Q: The target is a pentapeptide repeat domain protein from Cyanophyceae.

Target sequence: MSKKLVDASELLNRYAAGERDFSNIYIEGSDELASTNLSGIILNGAVVAEMLLDNINLSASKLRETDFGQASLYGANLCGVDLTRANLRYAVLDSANLSDACLVDAHLKGASMGNVNFTRCNLSGAKLSENPWFEGAIFCNTTMPDGSIRTNNT

Starting minibinder: MTKVVSFPEEGMSILFYKTSDGKYKAHVDSDKYPSKPYNLKAIKKEENSVTFQFLDLLVKFEGNKVTVKKA

This is the structural model for those sequences.
Amino acid sequence: MSKKLVDASELLNRYAAGERDFSNIYIEGSDELASTNLSGIILNGAVVAEMLLDNINLSASKLRETDFGQASLYGANLCGVDLTRANLRYAVLDSANLSDACLVDAHLKGASMGNVNFTRCNLSGAKLSENPWFEGAIFCNTTMPDGSIRTNNT
Amino acid sequence: MTKVVSFPEEGMSILFYKTSDGKYKAHVDSDKYPSKPYNLKAIKKEENSVTFQFLDLLVKFEGNKVTVKKA
């Protein structure tokens, strides 16, 4: 199984030049993408595991089947993303904005999800920990893993 | 950087990570109890690394690496 290896700095240069489709790549890096603006990027099937992506702007991105395992997405802007079947096992999602995101069938076991904004997020079929921790999270018109709609009263 | 240590016979995993505001955390994922984050307090600080003890584990953050070993 070989994916094309792309250095994180090269990806940033190509994105700045207008390129958007980075499907099925393996991103090589550590923290180079933190706090960058990659809104609208296509990373379907890419491997971004174990990278430090704090405060990244990935809004409106196509992230189907993307591997974010053990990545840090602390404070990331994930508004309107498609994370269908993405691997988010043991990802740090604390304070991320997942409003309007699709996480249908995503894998979230072990993920840290404190203070996440799940407004209008679709979690249908998502695989969570047995006893997930949602302290401070916002649920408003959120589709839960079983298909039910959850809204907190505040 | 993050690091996961698993204890399958105990139905538990621990995710060690640093937040962007400089805090070091252990997120305990448990089959039996509500999963919960804990703030870590350093037992040793050096110029390029910080070491913590959590349960019987020594956890060292050095640059972008996290290593874990039994104390």

All structures and outcomes here come from computed predictions of the interface, not from measurements.

What does alanine in place of the binder's Pro34 do?

A: Predicted affinity decreases, so the starting design remains the parent sequence. Pro34 sits in a loop and only grazes the target's Asn131. The mutant cannot be placed reliably on the target, and that faint contact does not explain why.

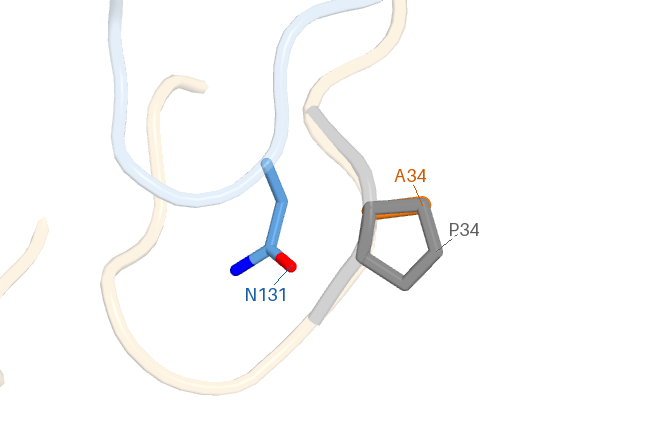
Alanine (orange) in place of the binder's Pro34 (gray), with the target's Asn131 in blue. Throughout, dashed lines are the polar contacts of just the one model drawn; a bond that most other predictions lack is treated as absent in the text.

Q: What about glutamine in place of the binder's Asp31?

A: This mutant is inferior by the score and is set aside. Asp31, in the same loop, hydrogen-bonds through its backbone to the target's Asn131. Glutamine could offer the same backbone atoms, yet no dependable bound arrangement emerges, which suggests that the side chain matters too.

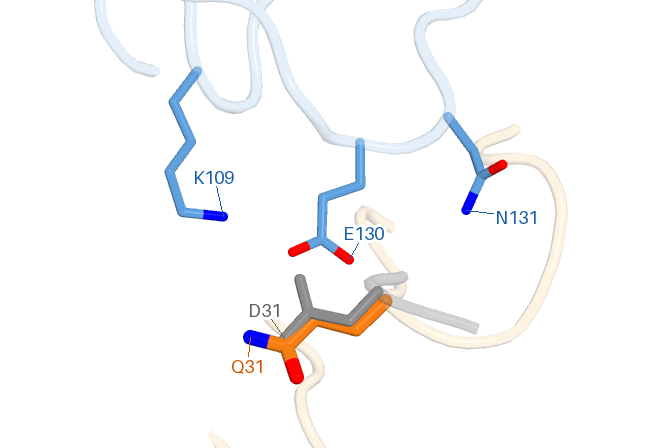
Glutamine in place of the binder's Asp31, with target residues Lys109, Glu130 and Asn131.

Q: And lysine in place of that same Asp31?

A: It is less likely to bind, by the model, and its placement is again uncertain. Both replacements lengthen the side chain and remove a negative charge near the target's Lys109, so either feature may be responsible. Aspartate stays.

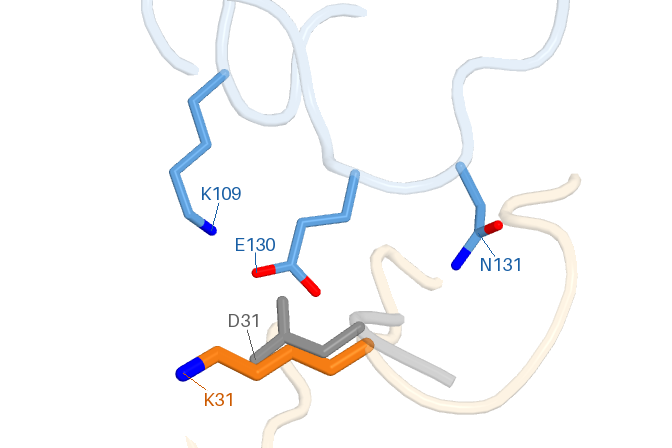
Lysine in place of the binder's Asp31, with target residues Lys109, Glu130 and Asn131.

Q: How does glutamate in place of the binder's Ser6 fare?

A: Predicted affinity increases, and this mutant becomes the parent sequence. Ser6, on the first strand, has no lasting contact with the target, whereas the longer glutamate just reaches the target's Tyr90. That reach may help, but the binder's Ser13 loses its hydrogen bond to the same tyrosine, so the contacts give no clear explanation.

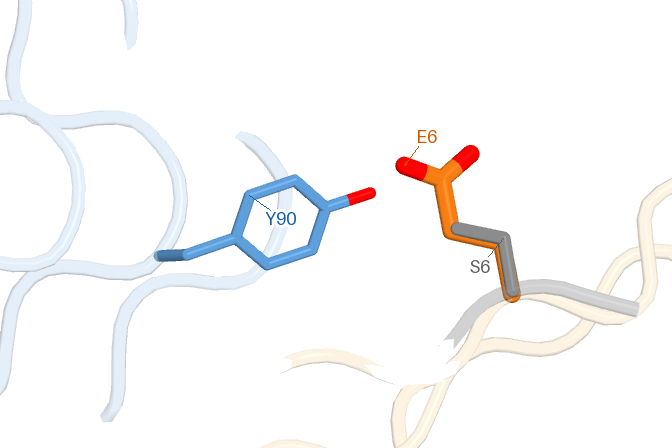
Glutamate in place of the binder's Ser6, with the target's Tyr90.

Q: What happens with asparagine in place of the binder's Pro37?

A: The mutant is superior by the score, and the change is kept. Proline, on the fourth strand, rests against the target's Trp133. Asparagine preserves that contact and adds a hydrogen bond to the target's Ser112. Elsewhere, the binder's Tyr17 settles against target residues Asp94 and Ser112, and its Ser20 gains a hydrogen bond to the target's Asn55. Proline often fits strands poorly, so its removal may itself help.

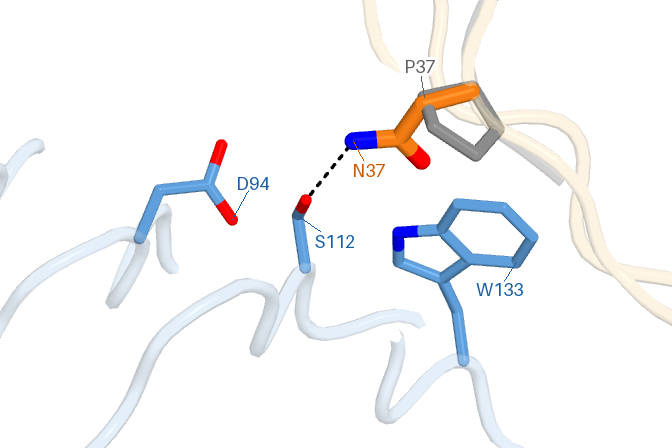
Asparagine in place of the binder's Pro37, with target residues Asp94, Ser112 and Trp133.

Q: And proline in place of the binder's Ser20?

A: By the model, binding is more likely, so proline joins Glu6 and Asn37 in the parent sequence. The loop serine lies against the target's Asp54 and Tyr74 and hydrogen-bonds to its Asp54 and Asn55. Proline keeps the packing without those bonds, perhaps compensating by stiffening the loop. The binder's Glu6 now hydrogen-bonds to the target's Tyr90 and its Leu15 reaches the target's Val92, though its Tyr17 loses packing against the target's Asp94.

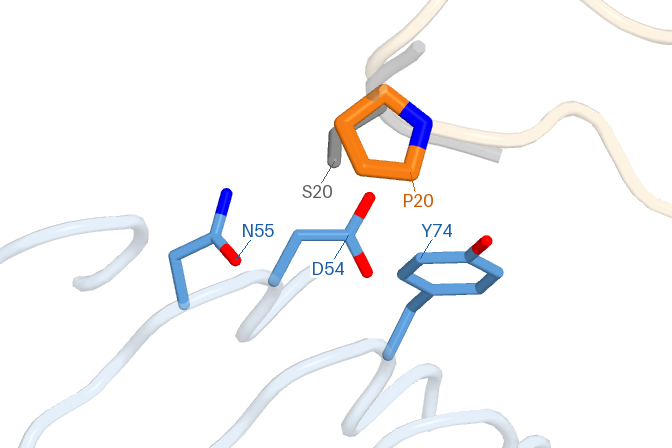
Proline in place of the binder's Ser20, with target residues Asp54, Asn55 and Tyr74.

Q: What does lysine in place of the binder's Asn64 do?

A: Predicted affinity is about the same, and the parent sequence stands. This loop asparagine hydrogen-bonds to the target's Asp31. Lysine forms a salt bridge with that aspartate and a hydrogen bond to the target's Ser30. The cost of shedding water from the charges may cancel the benefit.

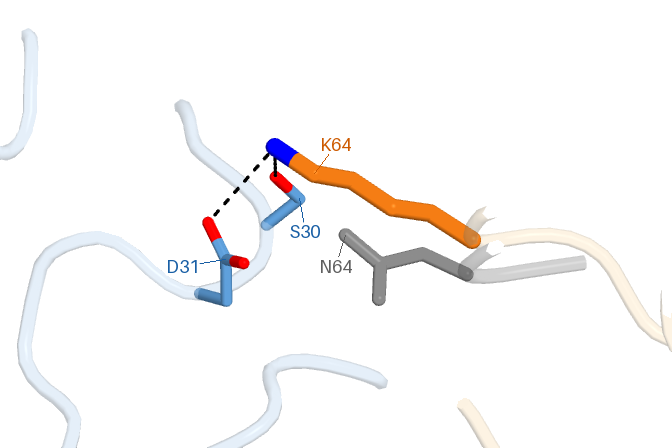
Lysine in place of the binder's Asn64, with target residues Ser30 and Asp31.

Q: And arginine in place of the binder's Lys18?

A: The two are comparable by the score, so lysine stays. On the second strand, it just brushes the target's Asp54, while arginine makes no consistent contact. The charge is conserved, and there is apparently little interaction to lose.

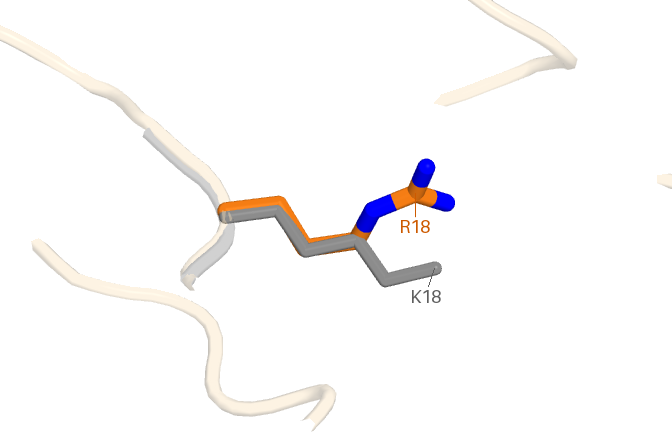
Arginine in place of the binder's Lys18, with no target residue near enough to draw.

Q: How about phenylalanine in place of the binder's Ser13?

A: Predicted affinity decreases sharply, and the change is dropped. Serine, on the second strand, sits against the target's Tyr90, and phenylalanine also reaches its Gly110. The binder's Asp29 loses both its contact with that glycine and its salt bridge to the target's Lys109, suggesting that the ring crowds it out. The binder's Tyr17 also loses packing against the target's Ser112.

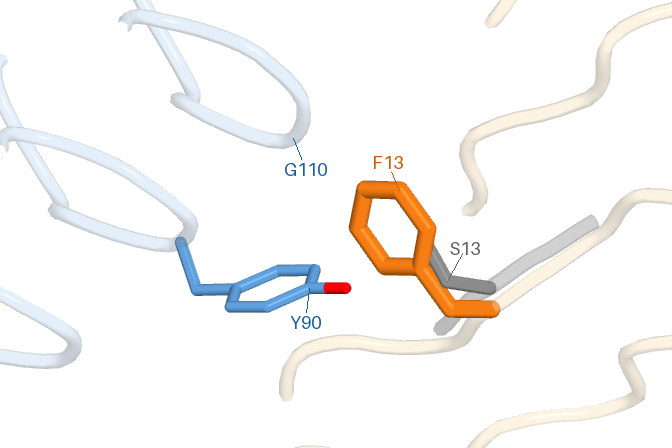
Phenylalanine in place of the binder's Ser13, with target residues Tyr90 and Gly110.

Q: What comes of glutamate in place of the binder's Asn37?

A: It is inferior by the score, so asparagine stays. Glutamate still touches the target's Trp133, but gives up the hydrogen bond to its Ser112 and brings a negative charge close to its Asp94. The binder's Tyr17 loses its hydrogen bonds to both Asp94 and Ser112. Charge repulsion plausibly unsettles this patch.

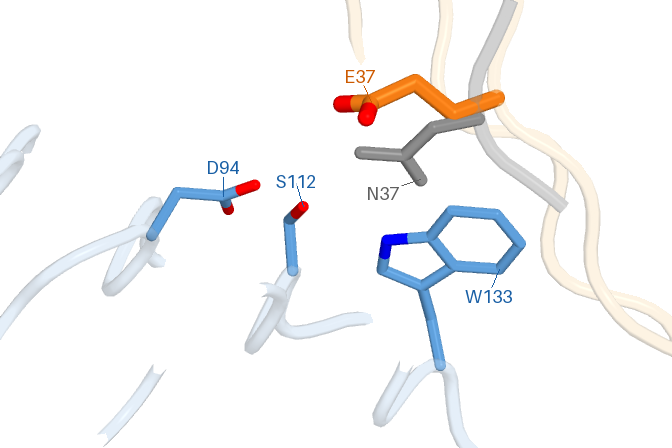
Glutamate in place of the binder's Asn37, with target residues Asp94, Ser112 and Trp133.

Q: And leucine in place of the binder's Ser13?

A: This mutant is less likely to bind, by the model, and is not kept. Like phenylalanine, leucine extends beyond the target's Tyr90 to its Gly110, and the binder's Asp29 loses its salt bridge. Here Asp29 retains its contact with the glycine, which may explain the smaller penalty.

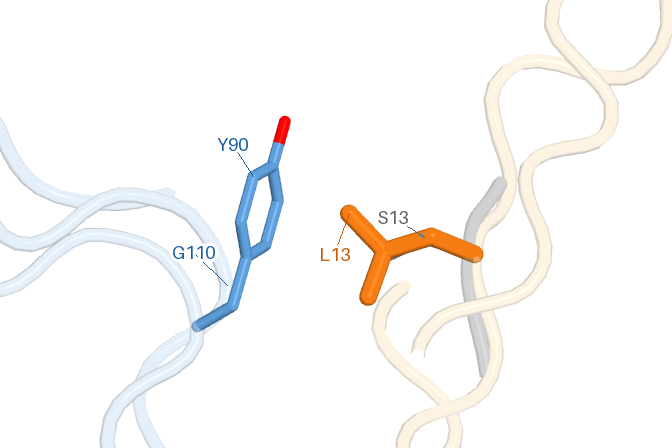
Leucine in place of the binder's Ser13, with target residues Tyr90 and Gly110.

Q: What about lysine in place of the binder's Ser35?

A: By the score it is far inferior, and serine stays. The loop serine makes two hydrogen bonds to the backbone of the target's Asn131. Lysine instead bonds to the backbone of the target's Glu130 and lies along its Asn131 and Trp133. The binder's Ser30 loses its bond to Asn131, and the binder's Asp31 loses a salt bridge to the target's Lys109, so the small serine probably holds this whole loop in position.

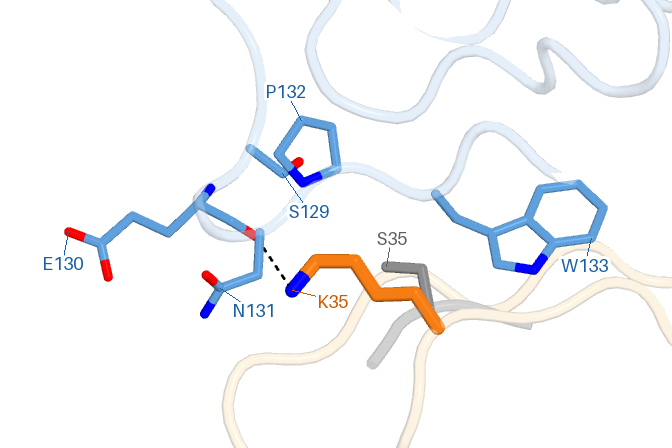
Lysine in place of the binder's Ser35, with target residues Ser129 through Trp133.

Q: How does phenylalanine in place of the binder's Thr19 fare?

A: Predicted affinity decreases greatly, leaving the parent sequence as it is. Threonine, on the second strand, leans on the target's Tyr74. Phenylalanine also presses against the target's Asp94, which loses its hydrogen bond to the binder's Tyr17, while the binder's Leu15 parts from the target's Val92. A large nonpolar ring seems a poor neighbor for that carboxylate.

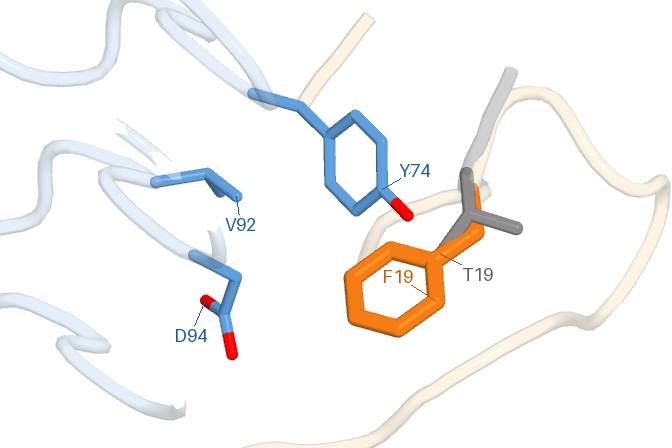
Phenylalanine in place of the binder's Thr19, with target residues Tyr74, Val92 and Asp94.

Q: And threonine in place of the binder's Leu15?

A: Binding is far less likely, by the model, so leucine is retained. From the second strand, leucine covers the target's Tyr90 and Val92, which the shorter, more polar threonine hardly reaches. The binder's Ser13 and Tyr17 also lose contact with the target's Tyr90 and Ser112, respectively. New contacts from the binder's His27 and Asn37 apparently cannot replace the hydrophobic packing.

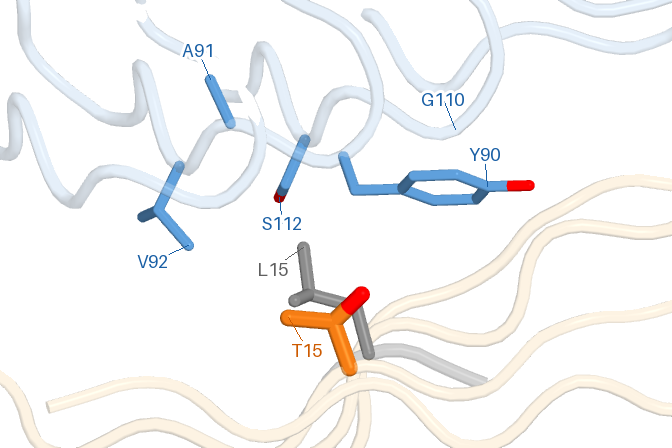
Threonine in place of the binder's Leu15, with target residues including Tyr90, Val92 and Gly110.

Q: What does glycine in place of the binder's Asn64 do?

A: Predicted affinity holds roughly steady, and the change is not adopted. The hydrogen bond to the target's Asp31 disappears with nothing to replace it. Together with the lysine mutant, this suggests that the contact contributes little.

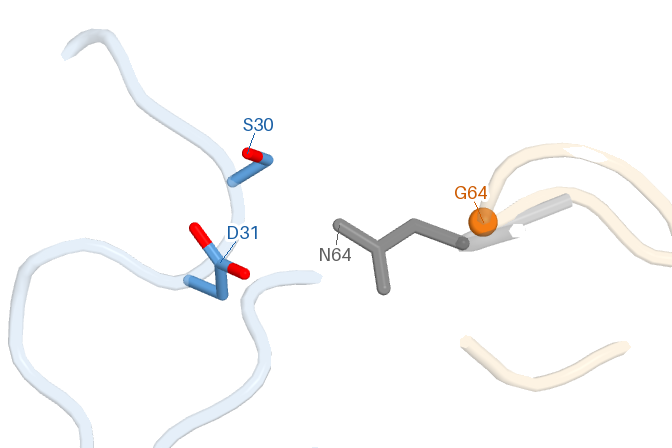
Glycine in place of the binder's Asn64, with target residues Ser30 and Asp31.

Q: What happens with aspartate in place of the binder's Pro34?

A: The mutant is about level by the score, so proline stays. Both residues merely skim the target's Asn131. Proline therefore seems dispensable in this parent sequence, and the contacts do not reveal why alanine fares worse in the starting design.

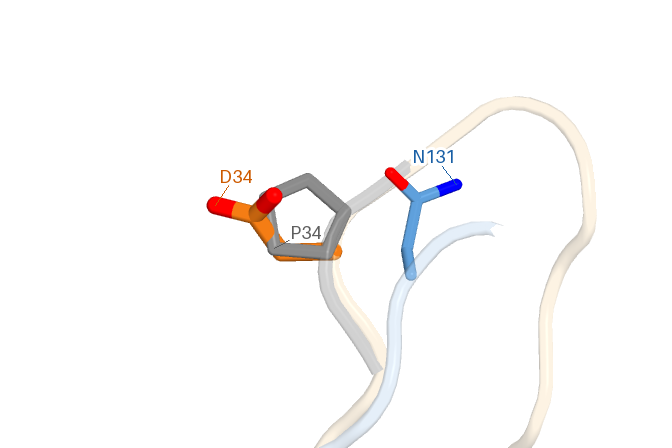
Aspartate in place of the binder's Pro34, with the target's Asn131.

Q: And methionine in place of the binder's Asn37?

A: It is about as likely to bind, by the model, and asparagine remains. Methionine lies against the target's Trp133 without bonding to its Ser112, and the binder's His27 loses a hydrogen bond to the backbone of the target's Ala111. Asparagine's advantage over proline may thus owe more to the strand's backbone than to the Ser112 bond.

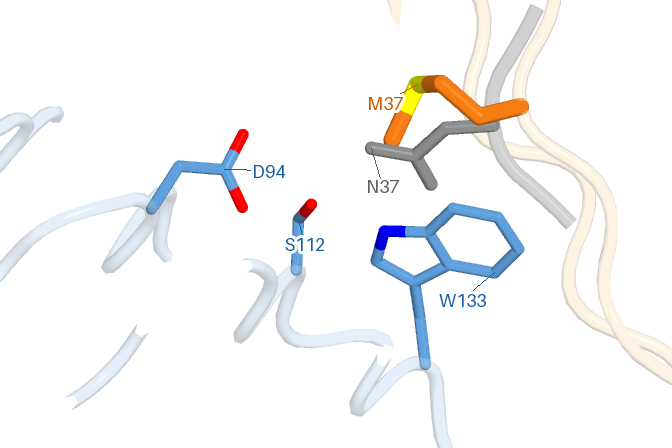
Methionine in place of the binder's Asn37, with target residues Asp94, Ser112 and Trp133.

Q: Which design is best overall?

A: The one with glutamate in place of Ser6, proline in place of Ser20 and asparagine in place of Pro37. It is far superior to the start by the score, and its interface is predicted with confidence.

Final sequence: MTKVVEFPEEGMSILFYKTPDGKYKAHVDSDKYPSKNYNLKAIKKEENSVTFQFLDLLVKFEGNKVTVKKA

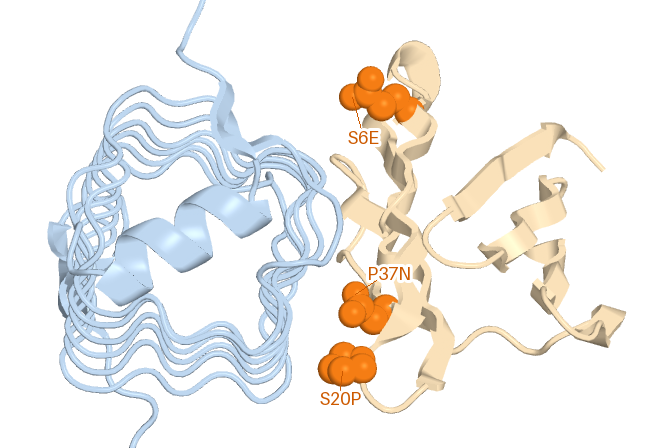
The final complex, with the target pale blue, the binder pale orange and side chains that differ from the start as orange spheres.

Q: What does this target want from a binder?

A: The predictions favor a sheet laid against the target's loops. The binder's hydrophobic Leu15 covers the target's Tyr90 and Val92, and its Tyr17 hydrogen-bonds to the target's Asp94 and Ser112. The binder's acidic Asp29 and Asp31 pair with the target's Lys109, while its small, polar Ser35 holds the backbone of the target's Asn131.

Around that center, they favor binder residues Glu6 reaching the target's Tyr90, Pro20 against its Asp54 and Tyr74, and an uncharged asparagine or methionine at position 37 against its Trp133. Binder positions 18 and 64 tolerate the changes tried.

Within the binder, the predictions disfavor bulky replacements for Ser13, Thr19 or Ser35, a smaller polar residue at 15, glutamine or lysine at 31, alanine at 34, and proline or a negative charge at 37.